Mutating a nanobody against a HicA family toxin

The target was a type II toxin-antitoxin system HicA family toxin from Candidatus Daviesbacteria, or possibly one domain of it.

Target sequence: MPKIYTPKQVLSKFKKLGFVEDRQSGSHKILFHPQTQARAVIPVHIKELPKGTFAAILRESKITKKEFERV

Starting nanobody, numbered sequentially along the chain: EVQLVESGGGTVQPGGSLRLSCEVSGTDDEINAMGWDRQAPGKQRELVATIPVYIPINYADSVKGRFAISRDKDKNTVYLEMNNLKPEDTAVYYCDVILYDPEDDEAHHSWGQGTQVTVSS

This is the structural model for those sequences.
Amino acid sequence: MPKIYTPKQVLSKFKKLGFVEDRQSGSHKILFHPQTQARAVIPVHIKELPKGTFAAILRESKITKKEFERV
Amino acid sequence: EVQLVESGGGTVQPGGSLRLSCEVSGTDDEINAMGWDRQAPGKQRELVATIPVYIPINYADSVKGRFAISRDKDKNTVYLEMNNLKPEDTAVYYCDVILYDPEDDEAHHSWGQGTQVTVSS
């Protein structure tokens, strides 16, 4: 079953993983993990994240899909 | 509201050991990560070790094999066992927690007041 996430779902899960929202205007929100210093840049003007975009978000934030799905 | 109570710092000779602890109280928020940072004089604060709930334990390269982080979930307490201490480990060590408030869907980062660790002859 393909797993398609919305920006809102991804933002909420990253906050549960400990990412804190850093303010940014425009089409993206930037989250930052204060302990690991990793960043997550999430497009918010799109209804569903393409799988390639979602994979890039996980890679940049250093969060595995398994970790993401635990929250 | 949230309180972080650190203990276990002190002065030891090179090769010595210390055990730091930090107890988190005064909050109903979820504790989604705990850890330790340190700051030596004239240096930037650096991560030492983290024990997040959903992410693996991580250590700074400089402490791997010498330090061990652990958590007592029943007491919301994090520990740092520091062995084979070196003068380079001299710093103020800060308890470091990330809390998640489900009502606001917000994560918050909090630090303790710090505890001094000094490694010298």

Every structure and outcome here was predicted by a model, and none was measured in the laboratory.

1. We began with lysine in place of the nanobody's Asn58, a CDR2 residue with no lasting target contact. Once lysine was in the sequence, predicted affinity was higher, and this became the baseline. Its longer side chain probably helped by reaching target Thr36, resting against it and hydrogen-bonding to its backbone. Nanobody Thr50 also gained a hydrogen bond to target Gln35.

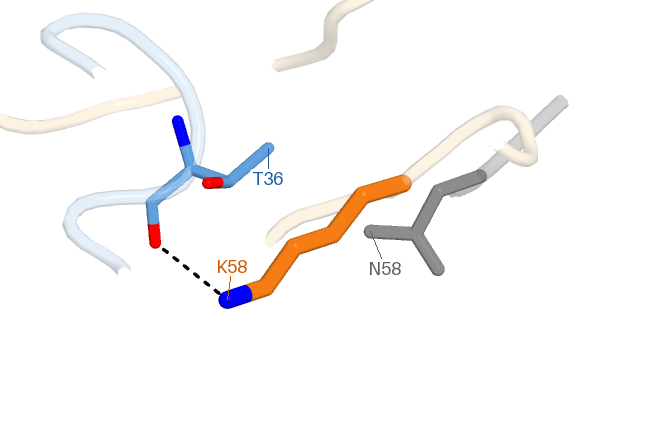
Lysine in place of Asn58 near Thr36, with old side chains gray, new ones orange and target residues blue. In every panel, a dashed line is a polar contact in that particular model; only those that persist from model to model count as bonds in the text.

2. Next came tyrosine in place of Gly35 in CDR1, which grazed target Gln35. According to the structural model, binding decreased sharply, and the baseline stayed. No reliable bound arrangement emerged; perhaps a glycine site had no room for a ring.

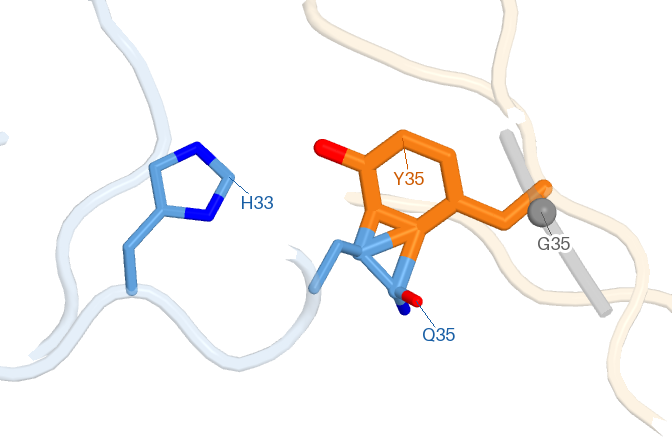
Tyrosine in place of Gly35, with target His33 and Gln35.

3. In CDR3 we tried glutamine in place of Tyr100, which lay against target Lys15 and Lys16. This made predicted binding much weaker and was dropped. The model could not place the nanobody with confidence, suggesting that the lysines' long hydrocarbon stems needed a broad ring against them.

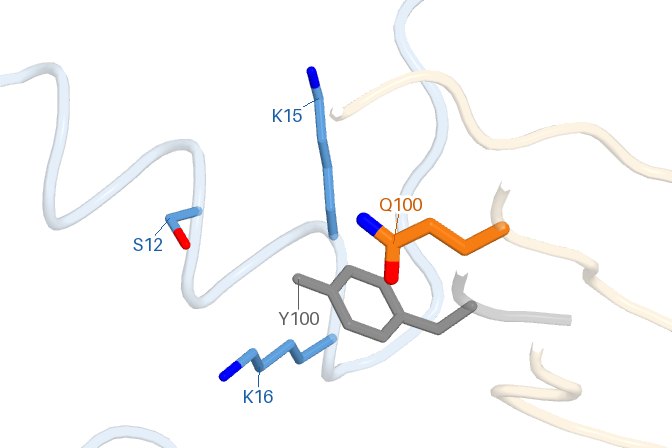
Glutamine in place of Tyr100, with target Ser12, Lys15 and Lys16.

4. This step put valine in place of Met34 in CDR1, which only brushed target Gln35. It had essentially no effect on computed binding and was not kept. Valine was just as peripheral, and a new contact between nanobody Ala107 and target Gly18 brought no evident benefit.

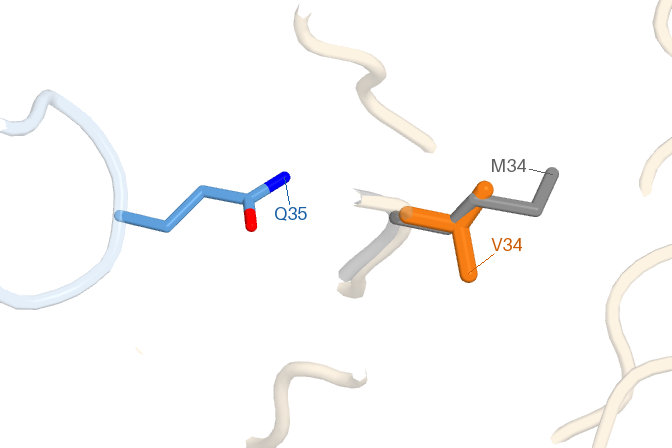
Valine in place of Met34, with target Gln35.

5. Then came leucine in place of Asn32 in CDR1, which hydrogen-bonded to the backbone of target Lys16. Under this mutation the modelled interface became stronger, giving a new baseline. Leucine nestled against target Lys16 and Gly18, and nanobody Ala107 met Gly18 too. Nonpolar contact apparently outweighed the lost hydrogen bond and small losses at target His33 and Glu67.

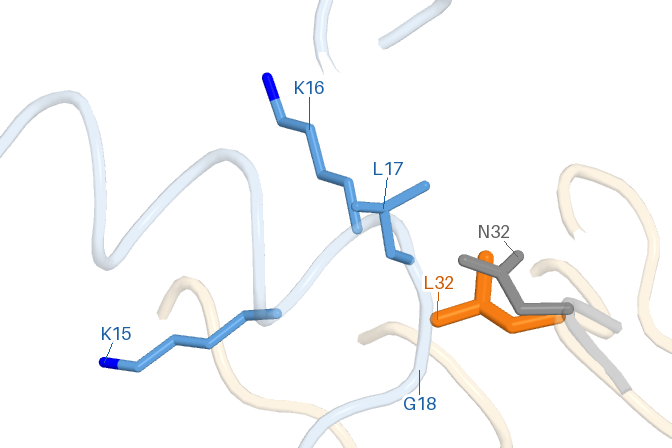
Leucine in place of Asn32, with target Lys15, Lys16, Leu17 and Gly18.

6. We combined arginine in place of Pro52 and threonine in place of Ile57, both in CDR2, with leucine in place of Asp104 in CDR3. None of the old residues held a steady target contact. With these in the sequence, expected affinity was higher, and all were carried forward. Only arginine approached the target, skimming His33, Gln35 and Thr36, while nanobody Lys58 left Thr36 and Leu32 left Gly18. The contacts did not explain the gain.

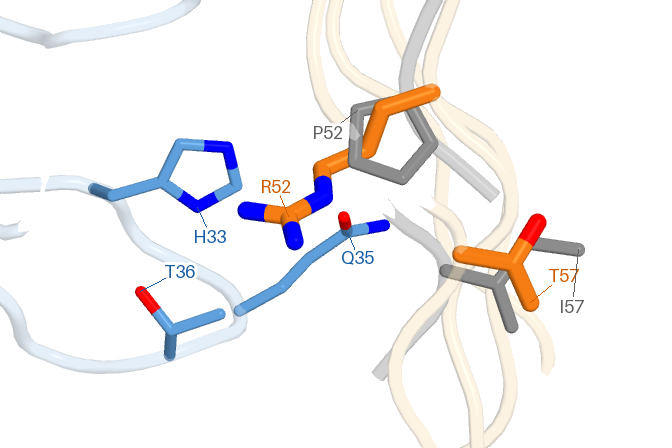
Arginine in place of Pro52 and threonine in place of Ile57, with target His33, Gln35 and Thr36.

7. Next was threonine in place of Ala107 in CDR3, which sat against target Gly18. According to the model, binding was about the same, so alanine stayed. Threonine hydrogen-bonded to the backbone of target Lys15 and touched Lys15, Gly18, Phe19 and Val20. Nanobody Asp105 loosened from target Ser12, which may have offset those additions.

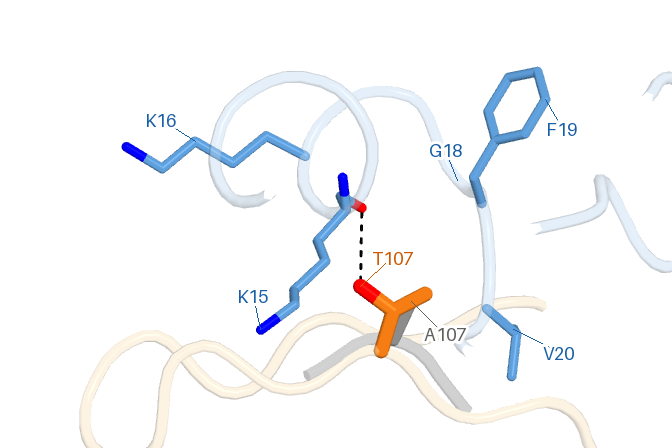
Threonine in place of Ala107, with target Lys15, Lys16, Gly18, Phe19 and Val20.

8. This step put phenylalanine in place of Tyr54 in CDR2, and valine in place of both Ile98 and Ala107 in CDR3. On the target, Tyr54 touched Leu17 and Val71 and made a backbone hydrogen bond with Arg70; Ile98 covered Gly18, His33, Pro34 and Gln35; Ala107 met Gly18. The mutations made predicted binding far weaker and were discarded. Val107 added target Lys15 and Val20, but the Arg70 bond and His33 contact vanished, and nanobody Tyr100 left both lysines. Those losses probably dominated, though no single mutation could be blamed.

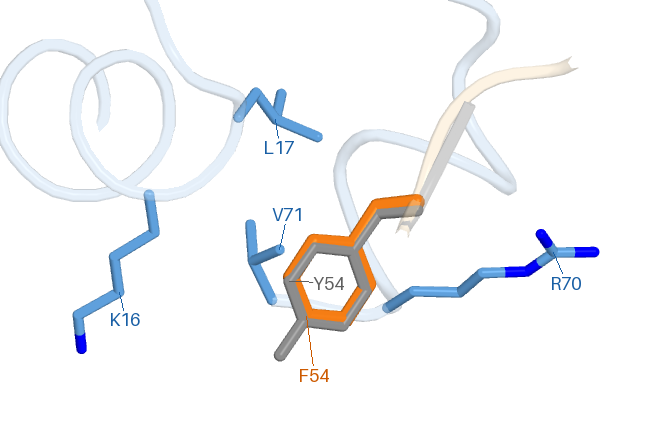
Phenylalanine in place of Tyr54, with target Lys16, Leu17, Arg70 and Val71.

9. We tried glycine in place of Ala33 in CDR1, lysine in place of Arg52, and asparagine in place of His109 in CDR3. Ala33 grazed target Gln35, Arg52 skimmed the same loop, and His109 rested on target Pro34. The combination greatly weakened computed binding and was set aside. No dependable complex appeared; a floppier CDR1 or the loss of the ring against proline might have contributed.

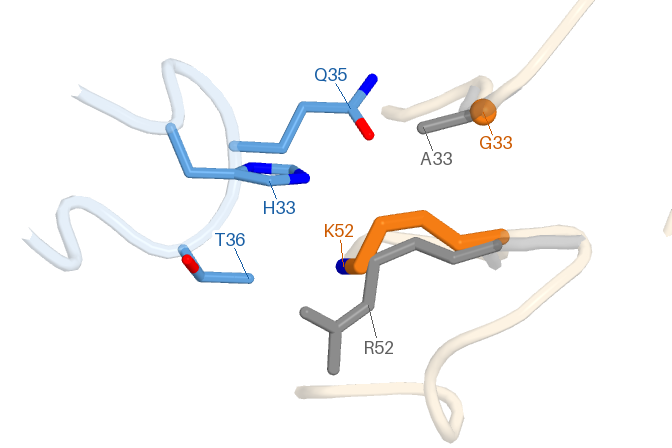
Lysine in place of Arg52 and glycine in place of Ala33, with target His33, Gln35 and Thr36.

10. Then came phenylalanine in place of Asp96 in CDR3, which touched and hydrogen-bonded to target Gln35. Under this mutation the predicted interface became much weaker, so aspartate remained. The model found no convincing fit, plausibly because a bulky nonpolar ring was a poor partner for the glutamine's amide.

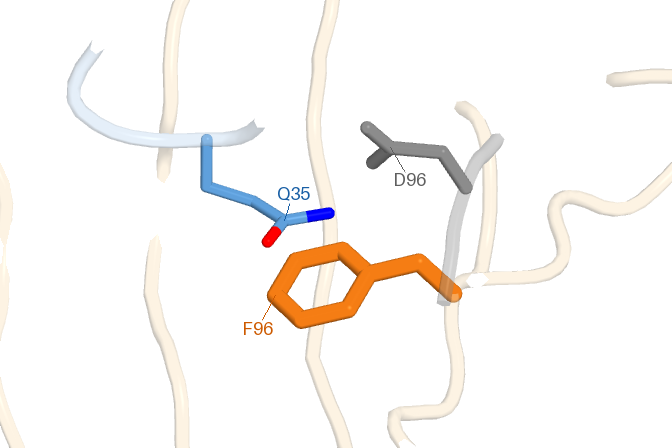
Phenylalanine in place of Asp96, with target Gln35.

11. Here we put proline in place of Arg52, phenylalanine in place of Tyr54, and valine in place of Ile98. The old residues lay, respectively, near the target's Gln35 loop, on its Leu17 patch, and across Gly18 and His33 to Gln35. Once these were in, predicted affinity was lower, and the baseline held. Nanobody Lys58 regained target Thr36, but the Arg70 hydrogen bond and His33 contact disappeared as in step 8. That cast suspicion on the shared phenylalanine and valine without separating them.

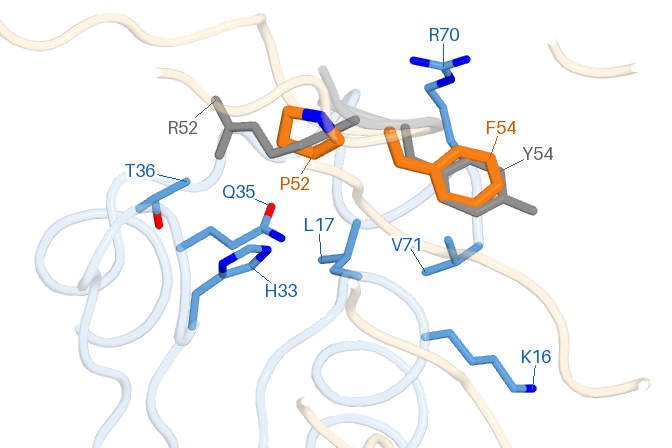
Phenylalanine in place of Tyr54 and proline in place of Arg52, with target Lys16, Leu17, His33, Gln35, Thr36, Arg70 and Val71.

12. Next we combined aspartate in place of Leu32, threonine in place of Gly35, and asparagine in place of Ile98. Leu32 leaned on target Lys16, Gly35 grazed target Gln35, and Ile98 covered the patch around target Pro34. According to the model, binding fell steeply, and none was kept. No trustworthy arrangement emerged. Turning nonpolar contacts polar was a likely cause, as was crowding the glycine site.

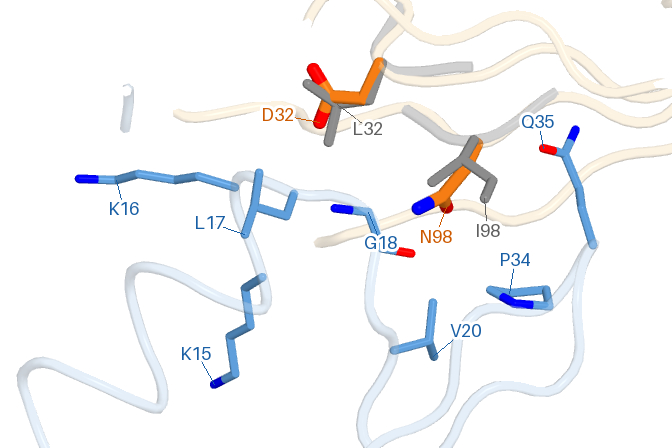
Asparagine in place of Ile98 and aspartate in place of Leu32, laid onto the earlier design's pose, with target residues including Lys16, Gly18, Pro34 and Gln35.

13. We tried serine in place of Met34, phenylalanine in place of Tyr100, and asparagine in place of His109. On the target, the old residues respectively brushed Gln35, covered Lys15 and Lys16, and rested on Pro34. This made modelled binding much weaker, leaving the baseline unchanged. Each replacement kept those partners, although nanobody Asp105 lost target Ser12. The contacts explained little of so large a drop.

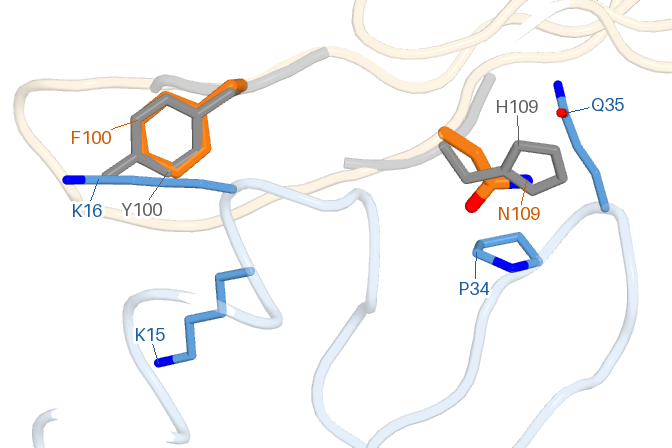
Phenylalanine in place of Tyr100 and asparagine in place of His109, with target Lys15, Lys16, Pro34 and Gln35.

14. This step put leucine in place of Ile55 and serine in place of Pro56 in CDR2, with tyrosine in place of His108 in CDR3. Ile55 touched target Leu17 and Ile63, while Pro56 and His108 just reached target Glu67 and Val20, respectively. Together they improved predicted binding and became the baseline. Leucine kept both nonpolar partners and added Glu67; the others remained marginal. Its different branching may have fitted better, but it was never tested alone.

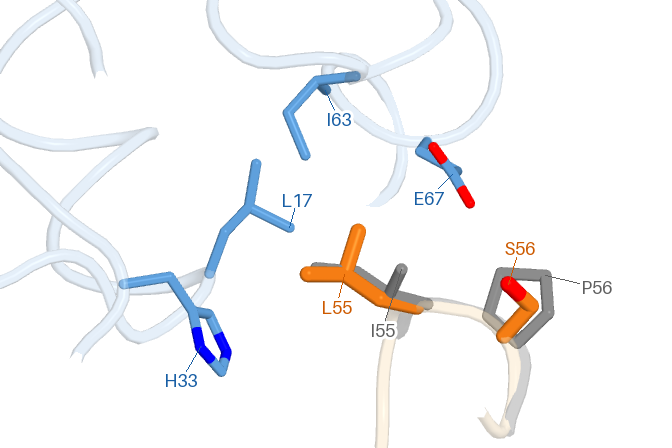
Leucine in place of Ile55 and serine in place of Pro56, with target Leu17, His33, Ile63 and Glu67.

15. Then came threonine in place of Asp105 in CDR3, which touched and hydrogen-bonded to target Ser12. Under this mutation the computed interface became neither clearly stronger nor weaker, so aspartate stayed. Threonine merely grazed target Lys15, while nanobody Glu30 formed a salt bridge with target Lys16. The Ser12 bond was apparently dispensable, or compensated for.

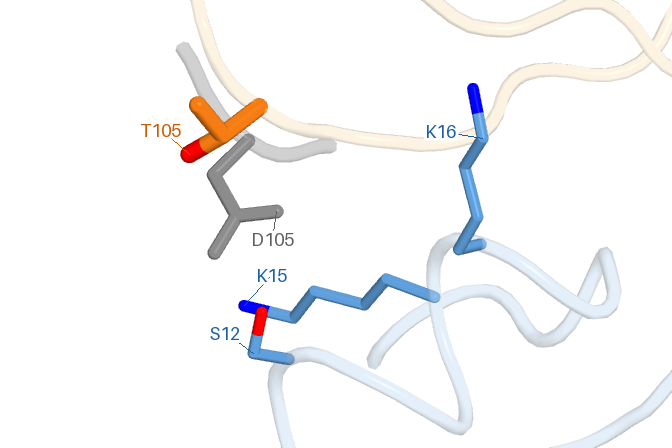
Threonine in place of Asp105, with target Ser12, Lys15 and Lys16.

16. We combined aspartate in place of Leu32, asparagine in place of Val97 in CDR3, and leucine in place of Ile98. Leu32 touched target Lys16, Val97 skimmed target Gln35, and Ile98 covered the Pro34 patch. With these in the sequence, expected affinity was far lower, and they were dropped. The model settled on no credible complex. As in step 12, aspartate at 32 accompanied a change at 98, so their effects could not be separated.

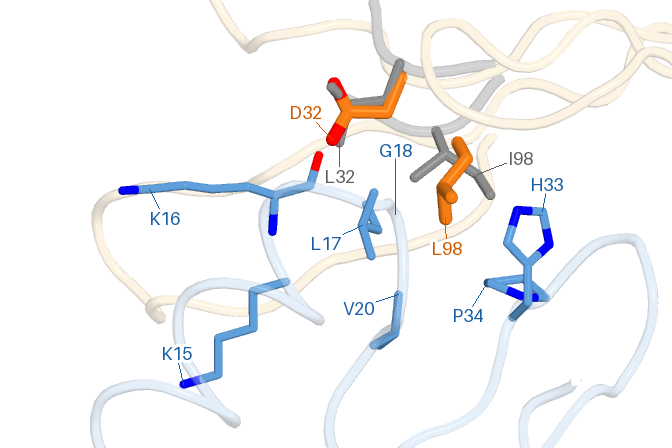
Aspartate in place of Leu32 and leucine in place of Ile98, laid onto the earlier design's pose, with target residues including Lys16, Gly18, His33 and Pro34.

The best design was the baseline from step 14, carrying Leu32, Arg52, Leu55, Ser56, Thr57, Lys58, Leu104 and Tyr108. It was predicted to bind far better than the starting nanobody, with a confidently modelled interface.

Final sequence: EVQLVESGGGTVQPGGSLRLSCEVSGTDDEILAMGWDRQAPGKQRELVATIRVYLSTKYADSVKGRFAISRDKDKNTVYLEMNNLKPEDTAVYYCDVILYDPELDEAYHSWGQGTQVTVSS

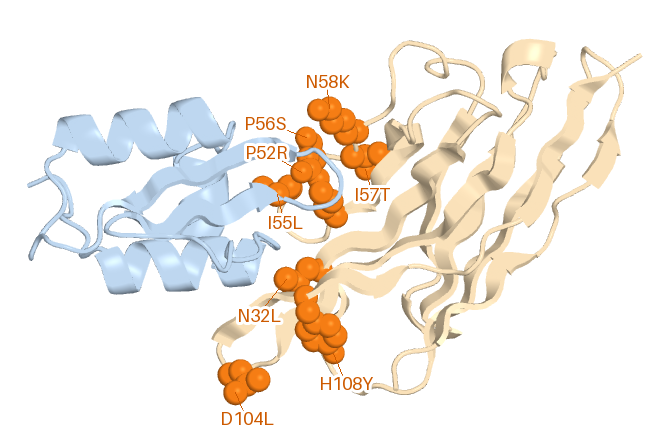
The final complex, with the target pale blue, the nanobody pale orange, and side chains that differ from the start as orange spheres.

So what did this target want? The predictions favored nonpolar and aromatic cover for its helices: nanobody Leu32 and Tyr100 against the target's Lys15 and Lys16 patch, and Tyr54 and Leu55 around target Leu17, Ile63 and Val71. At the target's Pro34 and Gln35 loop, they favored nanobody Ile98 and His109 for close contact, with small polar Thr50 and Asp96 hydrogen-bonding to the glutamine. Lysine at nanobody position 58 helped when introduced, though its contact did not last.

The predictions argued against bulky rings at nanobody positions 35 and 96, and against glutamine at 100. Every combination that replaced Tyr54, Ile98 or His109 also fared worse, although none isolated the cause. Extra contacts alone, as with threonine at 107, brought no predicted gain.